A tyrosine on a strand of the target, a Clostridium HicB family antitoxin from a type II toxin-antitoxin system, lay against both helices of the starting design, a 63-residue minibinder.

Target sequence: MNVKLKIPVIIYKEGDTFTAEYVGLKNIEYGYSTLEELKKDFIKGIESGIEGLVEHNLSIPDTETIIKELRGELELQSFEMIQSIEFIEYTITA

Starting binder: GFTLAERIENVLSFQKSVEKENARKVEKAKERGNSPEQVARAKELLAKKNKELIGRELKKALQ

Co-folded model of the target and the binder:
């Protein structure tokens, strides 16, 4: 069974360092020196987030939940350093 | 399904795993040549986001 998700990846920039937050997946990957290196790792970051949830018996979110969490992140206004938000399609095979 | 106690334990177990992974990510940043100032700011961001994420998961577990 295949489940398709669109994962919002919030990209932060502070100084010369880029950080990715994988919304809904409870994963943050930081310390990239270039955006290109970060983008190469998008799929790996998504997979790491999903693996963490599964290993600890947490629910993998549906699209509605992910959108609610994205809105919550944006409302907190902790994102003064947001570079961009990328939406990455990912298919879960289970 | 999971009992309330089990749902809380699942979140706490996840929190410990995230803390361990964050320590590993800090070591990777140092290996990439990030300055001590960059590493300190990244730790601060990770700690803030971890608290927010765990709080959300605990709130969901209490439902």
């Amino acid at each position: 069974m295949n489940v398709k998700l669109k994962i919002p990846v919030i990209i932060y920039k502070e100084g010369d360092t880029f950080t990715a937050e994988y919304v809904g997946l409870k994963n943050i990957e930081y310390g990239y020196s270039t955006l290109e290196e970060l983008k190469k790792d998008f799929i790996k970051g998504i997979e790491s987030g999903i693996e963490g949830l599964v290993e600890h018996n947490l629910s993998i979110p549906d699209t509605e939940t992910i959108i609610k969490e994205l809105r919550g992140e944006l409302e907190l206004q902790s994102f003064e350093m947001i570079q961009s938000i990328e939406f990455i399609e990912y298919t879960i095979t289970a | 399904g999971f009992t309330l106690a089990e749902r809380i334990e699942n979140v706490l177990s996840f929190q410990k795993s995230v803390e361990k992974e964050n320590a590993r990510k800090v070591e990777k940043a140092k290996e990439r040549g990030n300055s001590p100032e960059q590493v300190a700011r990244a730790k601060e961001l990770l700690a803030k986001k971890n608290k927010e994420l765990i709080g959300r998961e605990l709130k969901k577990a209490l439902q």

That tyrosine, Tyr30, shared its strand with Lys26 and Ile28, while the target's His56, on a helix, met the early turns of the binder's first helix. All structures and outcomes here were computed, not measured in an assay. Each variant was made from the current lead, initially the starting design.

For the first variant, lysine 25 to arginine with glutamate 57 to valine, predicted affinity declined sharply. In the first helix, Lys25 had hydrogen-bonded to the target's Asn27 and Ile28 backbone and paired with Glu29; in the second, Glu57 had paired with target Lys26. The variant could not be placed reliably, so its contacts were unknown, and either mutation could have been responsible.

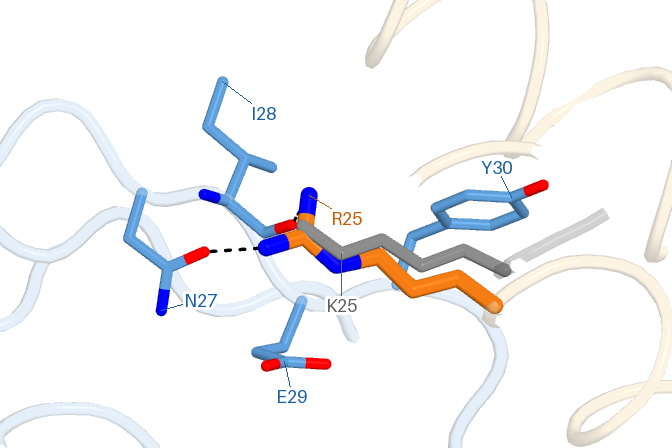
Lysine 25 to arginine beside target Asn27 through Tyr30, with the old side chain gray, the new one orange and target residues blue. Only one of the repeated predictions is pictured each time, with dashes for its possible hydrogen bonds; a bond that most other predictions lack is treated as absent in the text.

Arginine 41 to leucine, in the second helix, seemed to leave modelled affinity lower. The arginine had formed a salt bridge with target Glu14. No dependable complex emerged, but leucine carries no charge to keep that pairing.

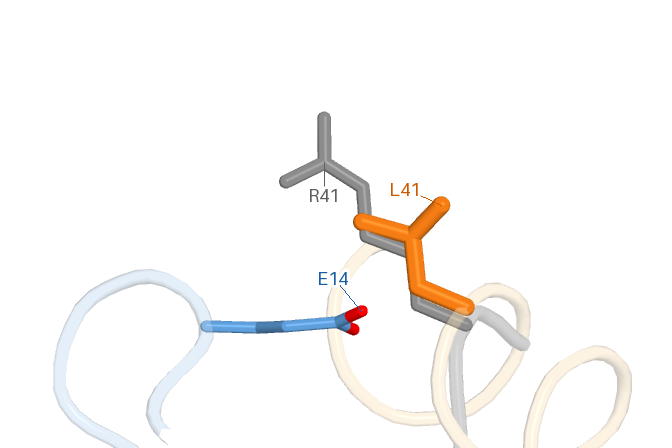
Arginine 41 to leucine, with target Glu14.

Alanine 42 to leucine, compared with the current lead, was predicted to reduce affinity. This second-helix alanine had rested against target Tyr30. The new arrangement was uncertain, though a space that suited a methyl group may have been too tight for leucine.

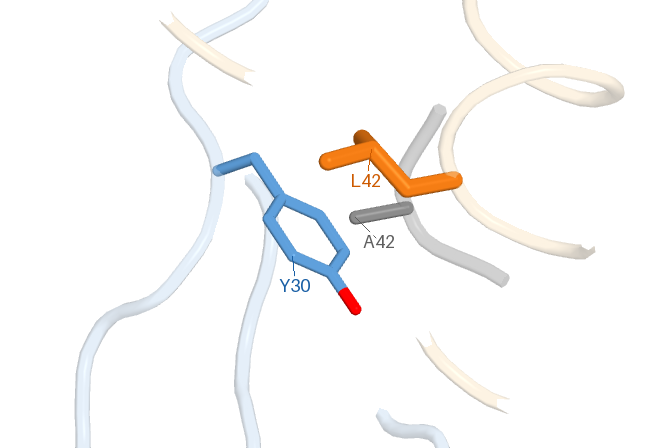
Alanine 42 to leucine beside target Tyr30.

The expected effect of phenylalanine 2 to serine with glutamate 57 to isoleucine was weaker binding. Phe2, in the binder's opening loop, had leaned on target Asn57. Losing that ring or the charge facing target Lys26 could have mattered, and no trustworthy structure distinguished them.

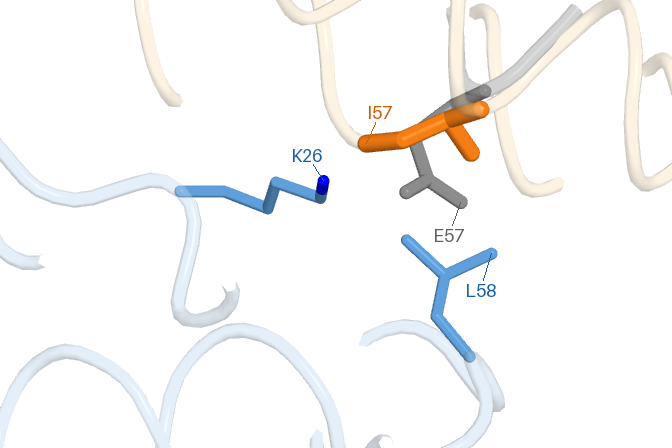
Glutamate 57 to isoleucine near target Lys26 and Leu58.

Against the current lead, leucine 45 to isoleucine with leucine 46 to glutamate ranked lower for predicted binding. In the second helix, Leu45 had touched target Thr19, and Leu46 had covered Ile28 and Tyr30. A carboxylate on that nonpolar patch was a plausible cost, but the mutations came together and the geometry was unresolved.

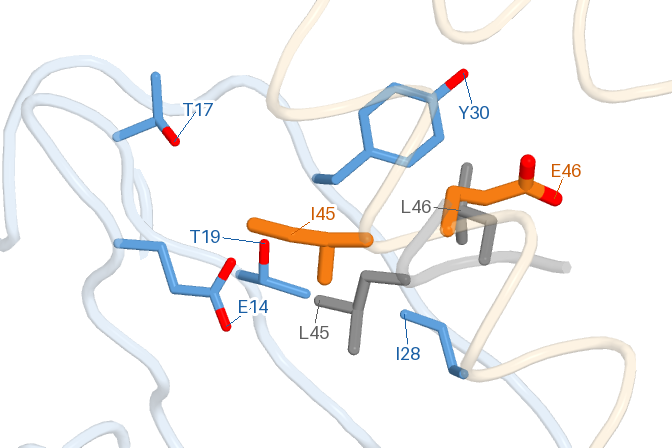
Leucine 45 to isoleucine and leucine 46 to glutamate, with target Thr19, Ile28 and Tyr30.

For lysine 25 to isoleucine with lysine 49 to leucine, computed affinity fell steeply. Lys49, in the second helix, had hydrogen-bonded to target Tyr12 and formed salt bridges with Glu21 and Glu73. Hydrocarbon side chains could replace neither these bonds nor those of Lys25, and the binder found no convincing position.

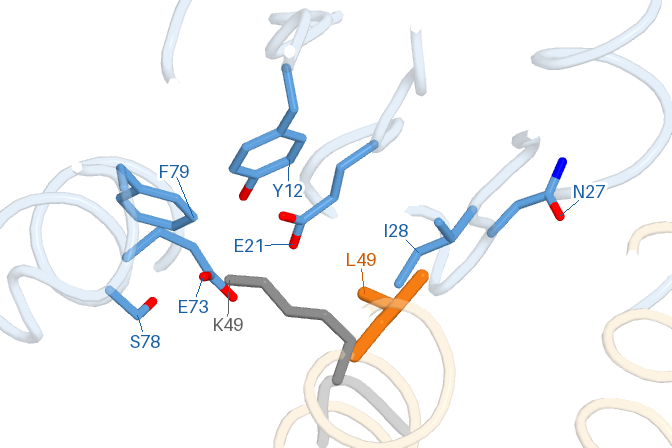
Lysine 49 to leucine, overlaid on the earlier design's pose, with target Tyr12, Glu21, Ile28 and Glu73.

Lysine 48 to arginine with glutamate 57 to tyrosine appeared to leave predicted affinity about where it was. Binder position 48 went from grazing target Ser78 to having no lasting contact. Tyr57 gave up the Lys26 salt bridge but lay against target Leu53 and Leu58 and hydrogen-bonded to the Ser59 backbone, while binder Gln38 lost its bond to Thr17. The exchange was apparently even, and the lead was unchanged.

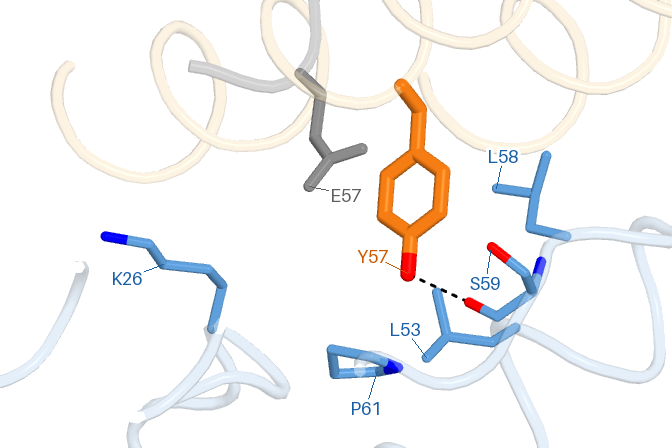
Glutamate 57 to tyrosine among target Lys26, Leu53, Leu58 and Ser59.

Phenylalanine 14 to leucine with asparagine 34 to leucine was predicted to reduce affinity. The first helix's Phe14 had nestled among target Lys26, Gly52, His56 and Leu58, whereas Asn34, in the loop between the helices, only brushed Thr17 and Gly31. Leucine may have filled the ring's space poorly, but the complex was uncertain and the loop mutation could also have contributed.

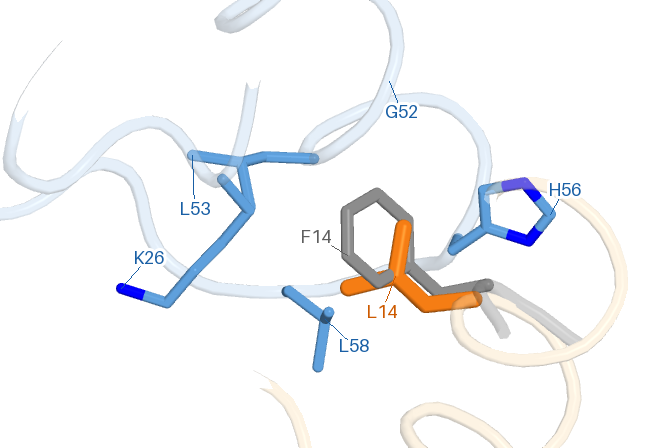
Phenylalanine 14 to leucine, with target Lys26, Gly52, His56 and Leu58.

The computed effect of serine 13 to phenylalanine with alanine 29 to glutamate was much weaker binding. In the first helix, Ser13 had hydrogen-bonded to target His56 and Ala29 had sat against Tyr30. Both replacements added bulk at close contacts, suggesting crowding, though no reliable structure confirmed it.

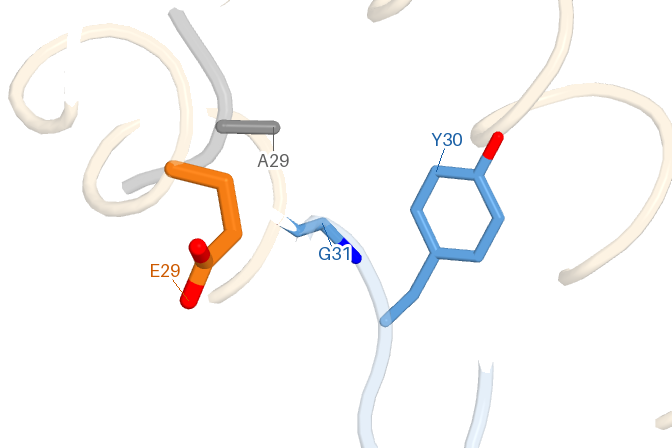
Alanine 29 to glutamate beside target Tyr30 and Gly31.

Benchmarked against the current lead, glutamate 57 to aspartate ranked lower for modelled binding. The charge stayed, but the side chain lost a methylene. Its placement was unclear; it may simply have fallen short of target Lys26.

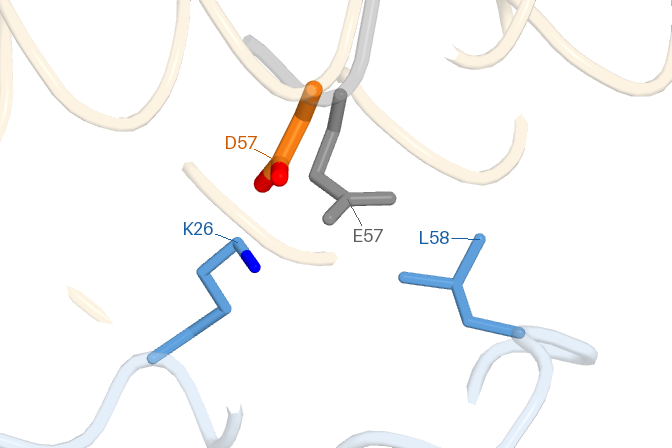
Glutamate 57 to aspartate near target Lys26 and Leu58.

For serine 17 to glutamine with leucine 46 to tryptophan, predicted affinity held roughly steady. In the first helix, Gln17 still touched target His56 but lacked serine's hydrogen bond. Trp46 kept target Ile28 and Tyr30 and reached Tyr12, Thr19 and Phe79, and binder Asn34 settled against Gly31. However, binder Arg32, Gln38 and Lys49 lost hydrogen bonds to the Gly31 backbone, Thr17 and Tyr12, respectively. Broader packing perhaps offset the polar losses, and neither mutation was kept.

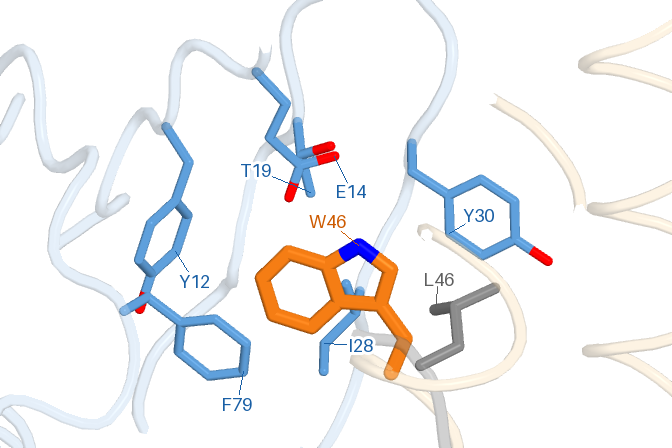
Leucine 46 to tryptophan among target Tyr12, Thr19, Ile28, Tyr30 and Phe79.

Asparagine 34 to tyrosine seemed to leave computed affinity far lower, with no credible bound arrangement. The asparagine's glancing contacts with target Thr17 and Gly31 did not explain so large a loss; the binder's loop may have needed a small polar residue.

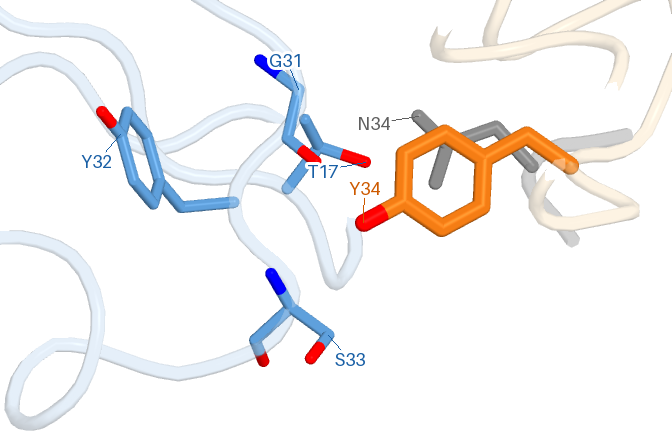
Asparagine 34 to tyrosine, overlaid on the earlier design's pose, with target Thr17 and Gly31 through Ser33.

Glutamate 57 to alanine, compared with the current lead, was predicted to reduce affinity. Alanine could not pair with target Lys26, and the complex was poorly defined. Together with the aspartate and tyrosine variants, this suggested that the position needed enough length to reach the target.

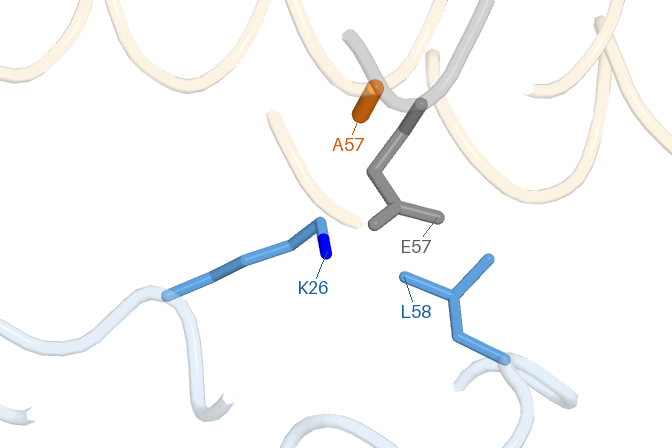
Glutamate 57 to alanine near target Lys26 and Leu58.

The expected effect of alanine 29 to lysine was far weaker binding. The lysine could not be located with confidence, but it replaced a methyl group lying against target Tyr30. Since the variant carrying glutamate here had also fared badly, size or charge burial seemed a likelier cause than the sign of the charge.

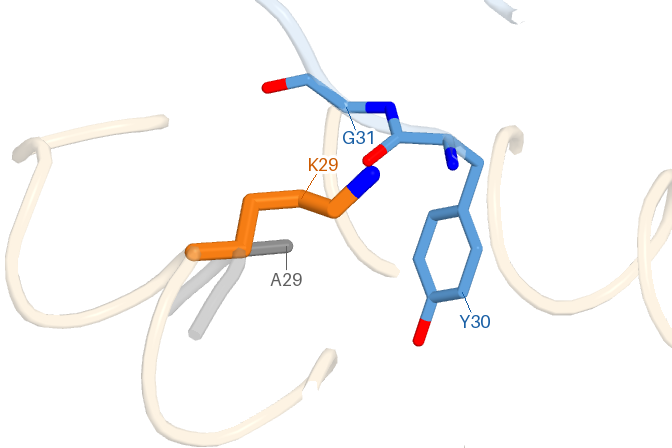
Alanine 29 to lysine beside target Tyr30 and Gly31.

Set against the current lead, lysine 48 to glutamate with lysine 49 to asparagine ranked far higher for predicted binding and became the new lead. Glu48 made no persistent contact. Asn49 gave up lysine's links to target Tyr12, Glu21 and Glu73, hydrogen-bonding instead to the Lys26 backbone and fitting against Lys26 and Ile28.

The binder also shifted. Its Phe14 backbone gained a hydrogen bond to target His56, and its Gln38 and Arg41 met Tyr30, while Phe14 left target Lys26, Gln38 its bond to Thr17, and Arg56 its salt bridge with Glu73. The shorter amide may have allowed a better seat along the strand, although neither mutation was tested alone.

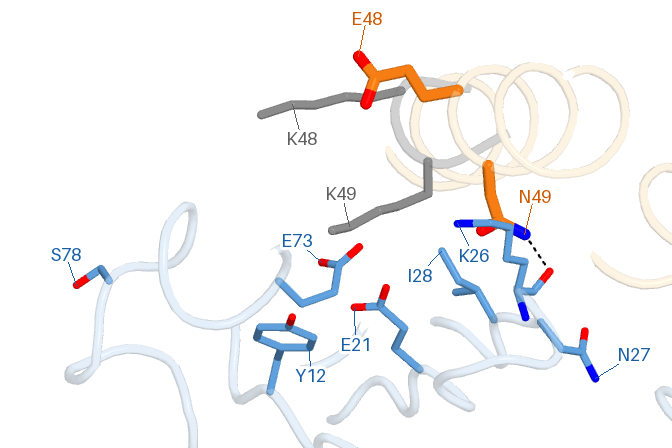
Lysine 49 to asparagine and lysine 48 to glutamate, with target Tyr12, Glu21, Lys26, Ile28, Glu73 and Ser78.

For asparagine 34 to leucine on this new lead, modelled affinity dropped sharply. Binder Asn34 had by now acquired a hydrogen bond to the target's Gly31 backbone. Leucine's side chain is similar in size but cannot hydrogen-bond, a plausible explanation, though the variant's own contacts were unresolved.

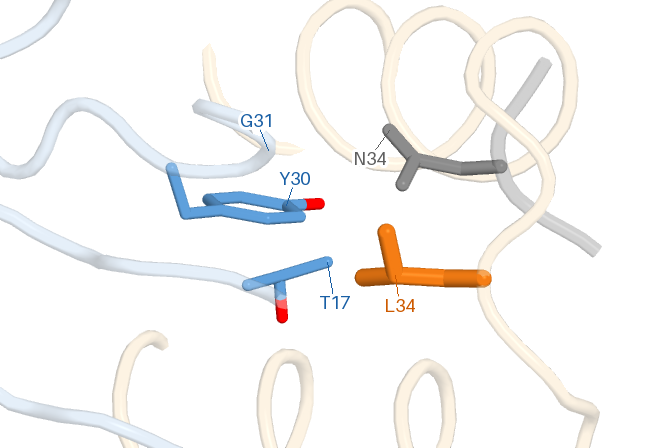
Asparagine 34 to leucine near target Thr17, Tyr30 and Gly31.

Lysine 28 to arginine appeared to leave predicted affinity higher, and it was carried forward. This first-helix lysine had no stable partner, whereas arginine formed a salt bridge with target Glu29. Binder Arg32 also paired with Glu29, losing its bond to the Gly31 backbone; Lys25 traded its Glu29 salt bridge for packing against Ile28, and Gln38 left Tyr30. The broad guanidinium groups probably engaged the target's glutamate better than lysine had.

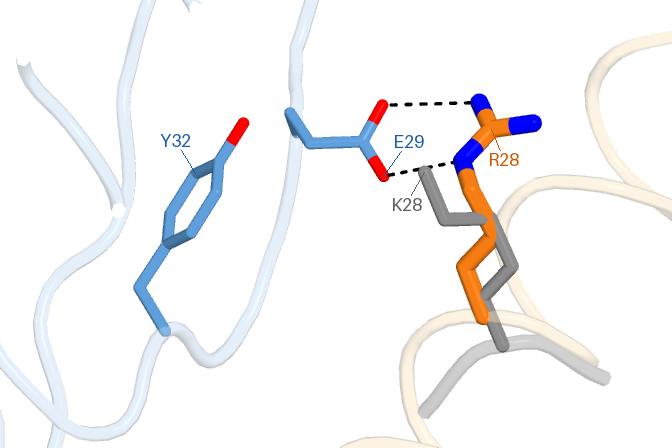
Lysine 28 to arginine, with target Glu29 and Tyr32.

Glutamate 57 to aspartate with lysine 60 to phenylalanine was predicted to reduce affinity greatly. Near the end of the lead's second helix, Glu57 had rested on target Leu58, and Lys60 had hydrogen-bonded to the side chain and backbone of Ser59. Shorter reach, lost hydrogen bonds or both could have been responsible; no firm placement emerged.

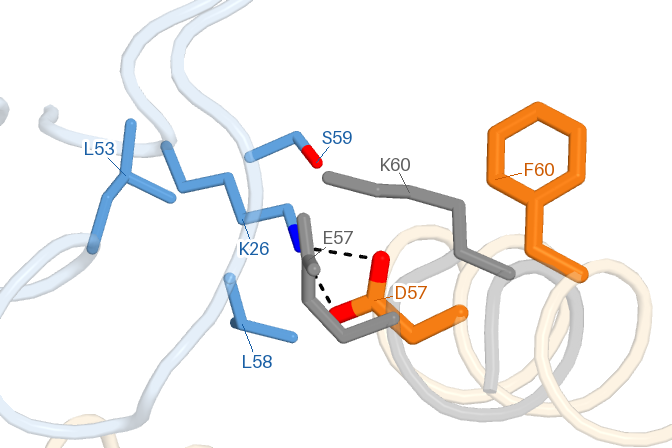
Glutamate 57 to aspartate and lysine 60 to phenylalanine, with target Lys26, Leu53, Leu58 and Ser59.

The computed effect of leucine 45 to phenylalanine was much weaker binding. In the current lead, Leu45 lay against target Ile28 and Tyr30. A rigid, larger ring may not have fitted there, though the structure was too uncertain to show a clash.

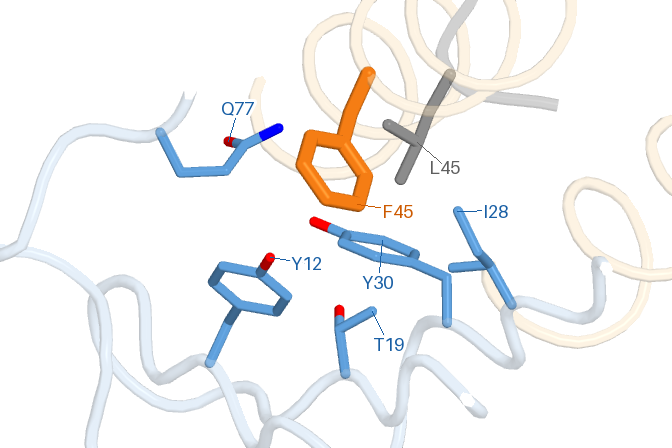
Leucine 45 to phenylalanine among target Tyr12, Thr19, Ile28 and Tyr30.

The best design overall carried lysine 28 to arginine, lysine 48 to glutamate and lysine 49 to asparagine. It ranked far above the start for predicted binding, with a confidently modelled interface.

Final binder: GFTLAERIENVLSFQKSVEKENARKVERAKERGNSPEQVARAKELLAENNKELIGRELKKALQ

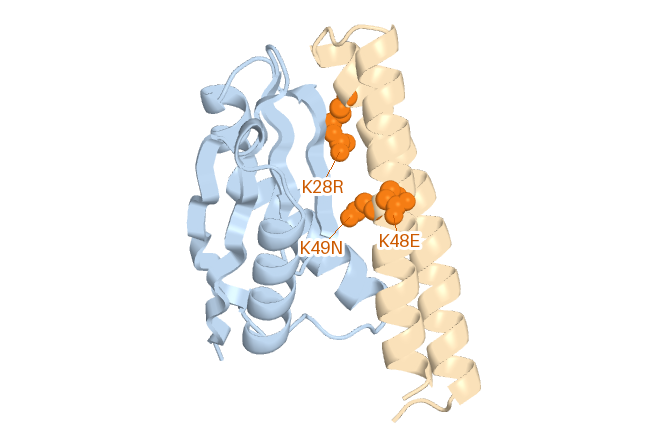
The whole final complex, with the target pale blue, the binder pale orange and side chains that differ from the start as orange spheres.

Taken together, the predictions favored a binder that followed the target's strand from Lys26 to Tyr32, hydrogen-bonding to its backbone through Lys25, Arg32, Asn34 and Asn49, the last introduced alongside Glu48. They favored arginines at binder positions 28 and 32 facing target Glu29, and at 41 facing Glu14. Around target Ile28 and Tyr30, they preferred alanine at binder positions 29 and 42 and leucine at 45 and 46, although tryptophan at 46 was tolerated in an earlier paired variant.

Toward the target's helix and following loop, the favored design kept Ser13 and the aromatic Phe14 against His56, a long side chain at 57 reaching Leu58, and Lys60 bonding to Ser59, with the evidence for 13, 14 and 60 coming from paired mutations. The predictions argued against bulkier residues at 29, 42 or 45, leucine or tyrosine at 34, loss of the charge at 41, and shortening position 57.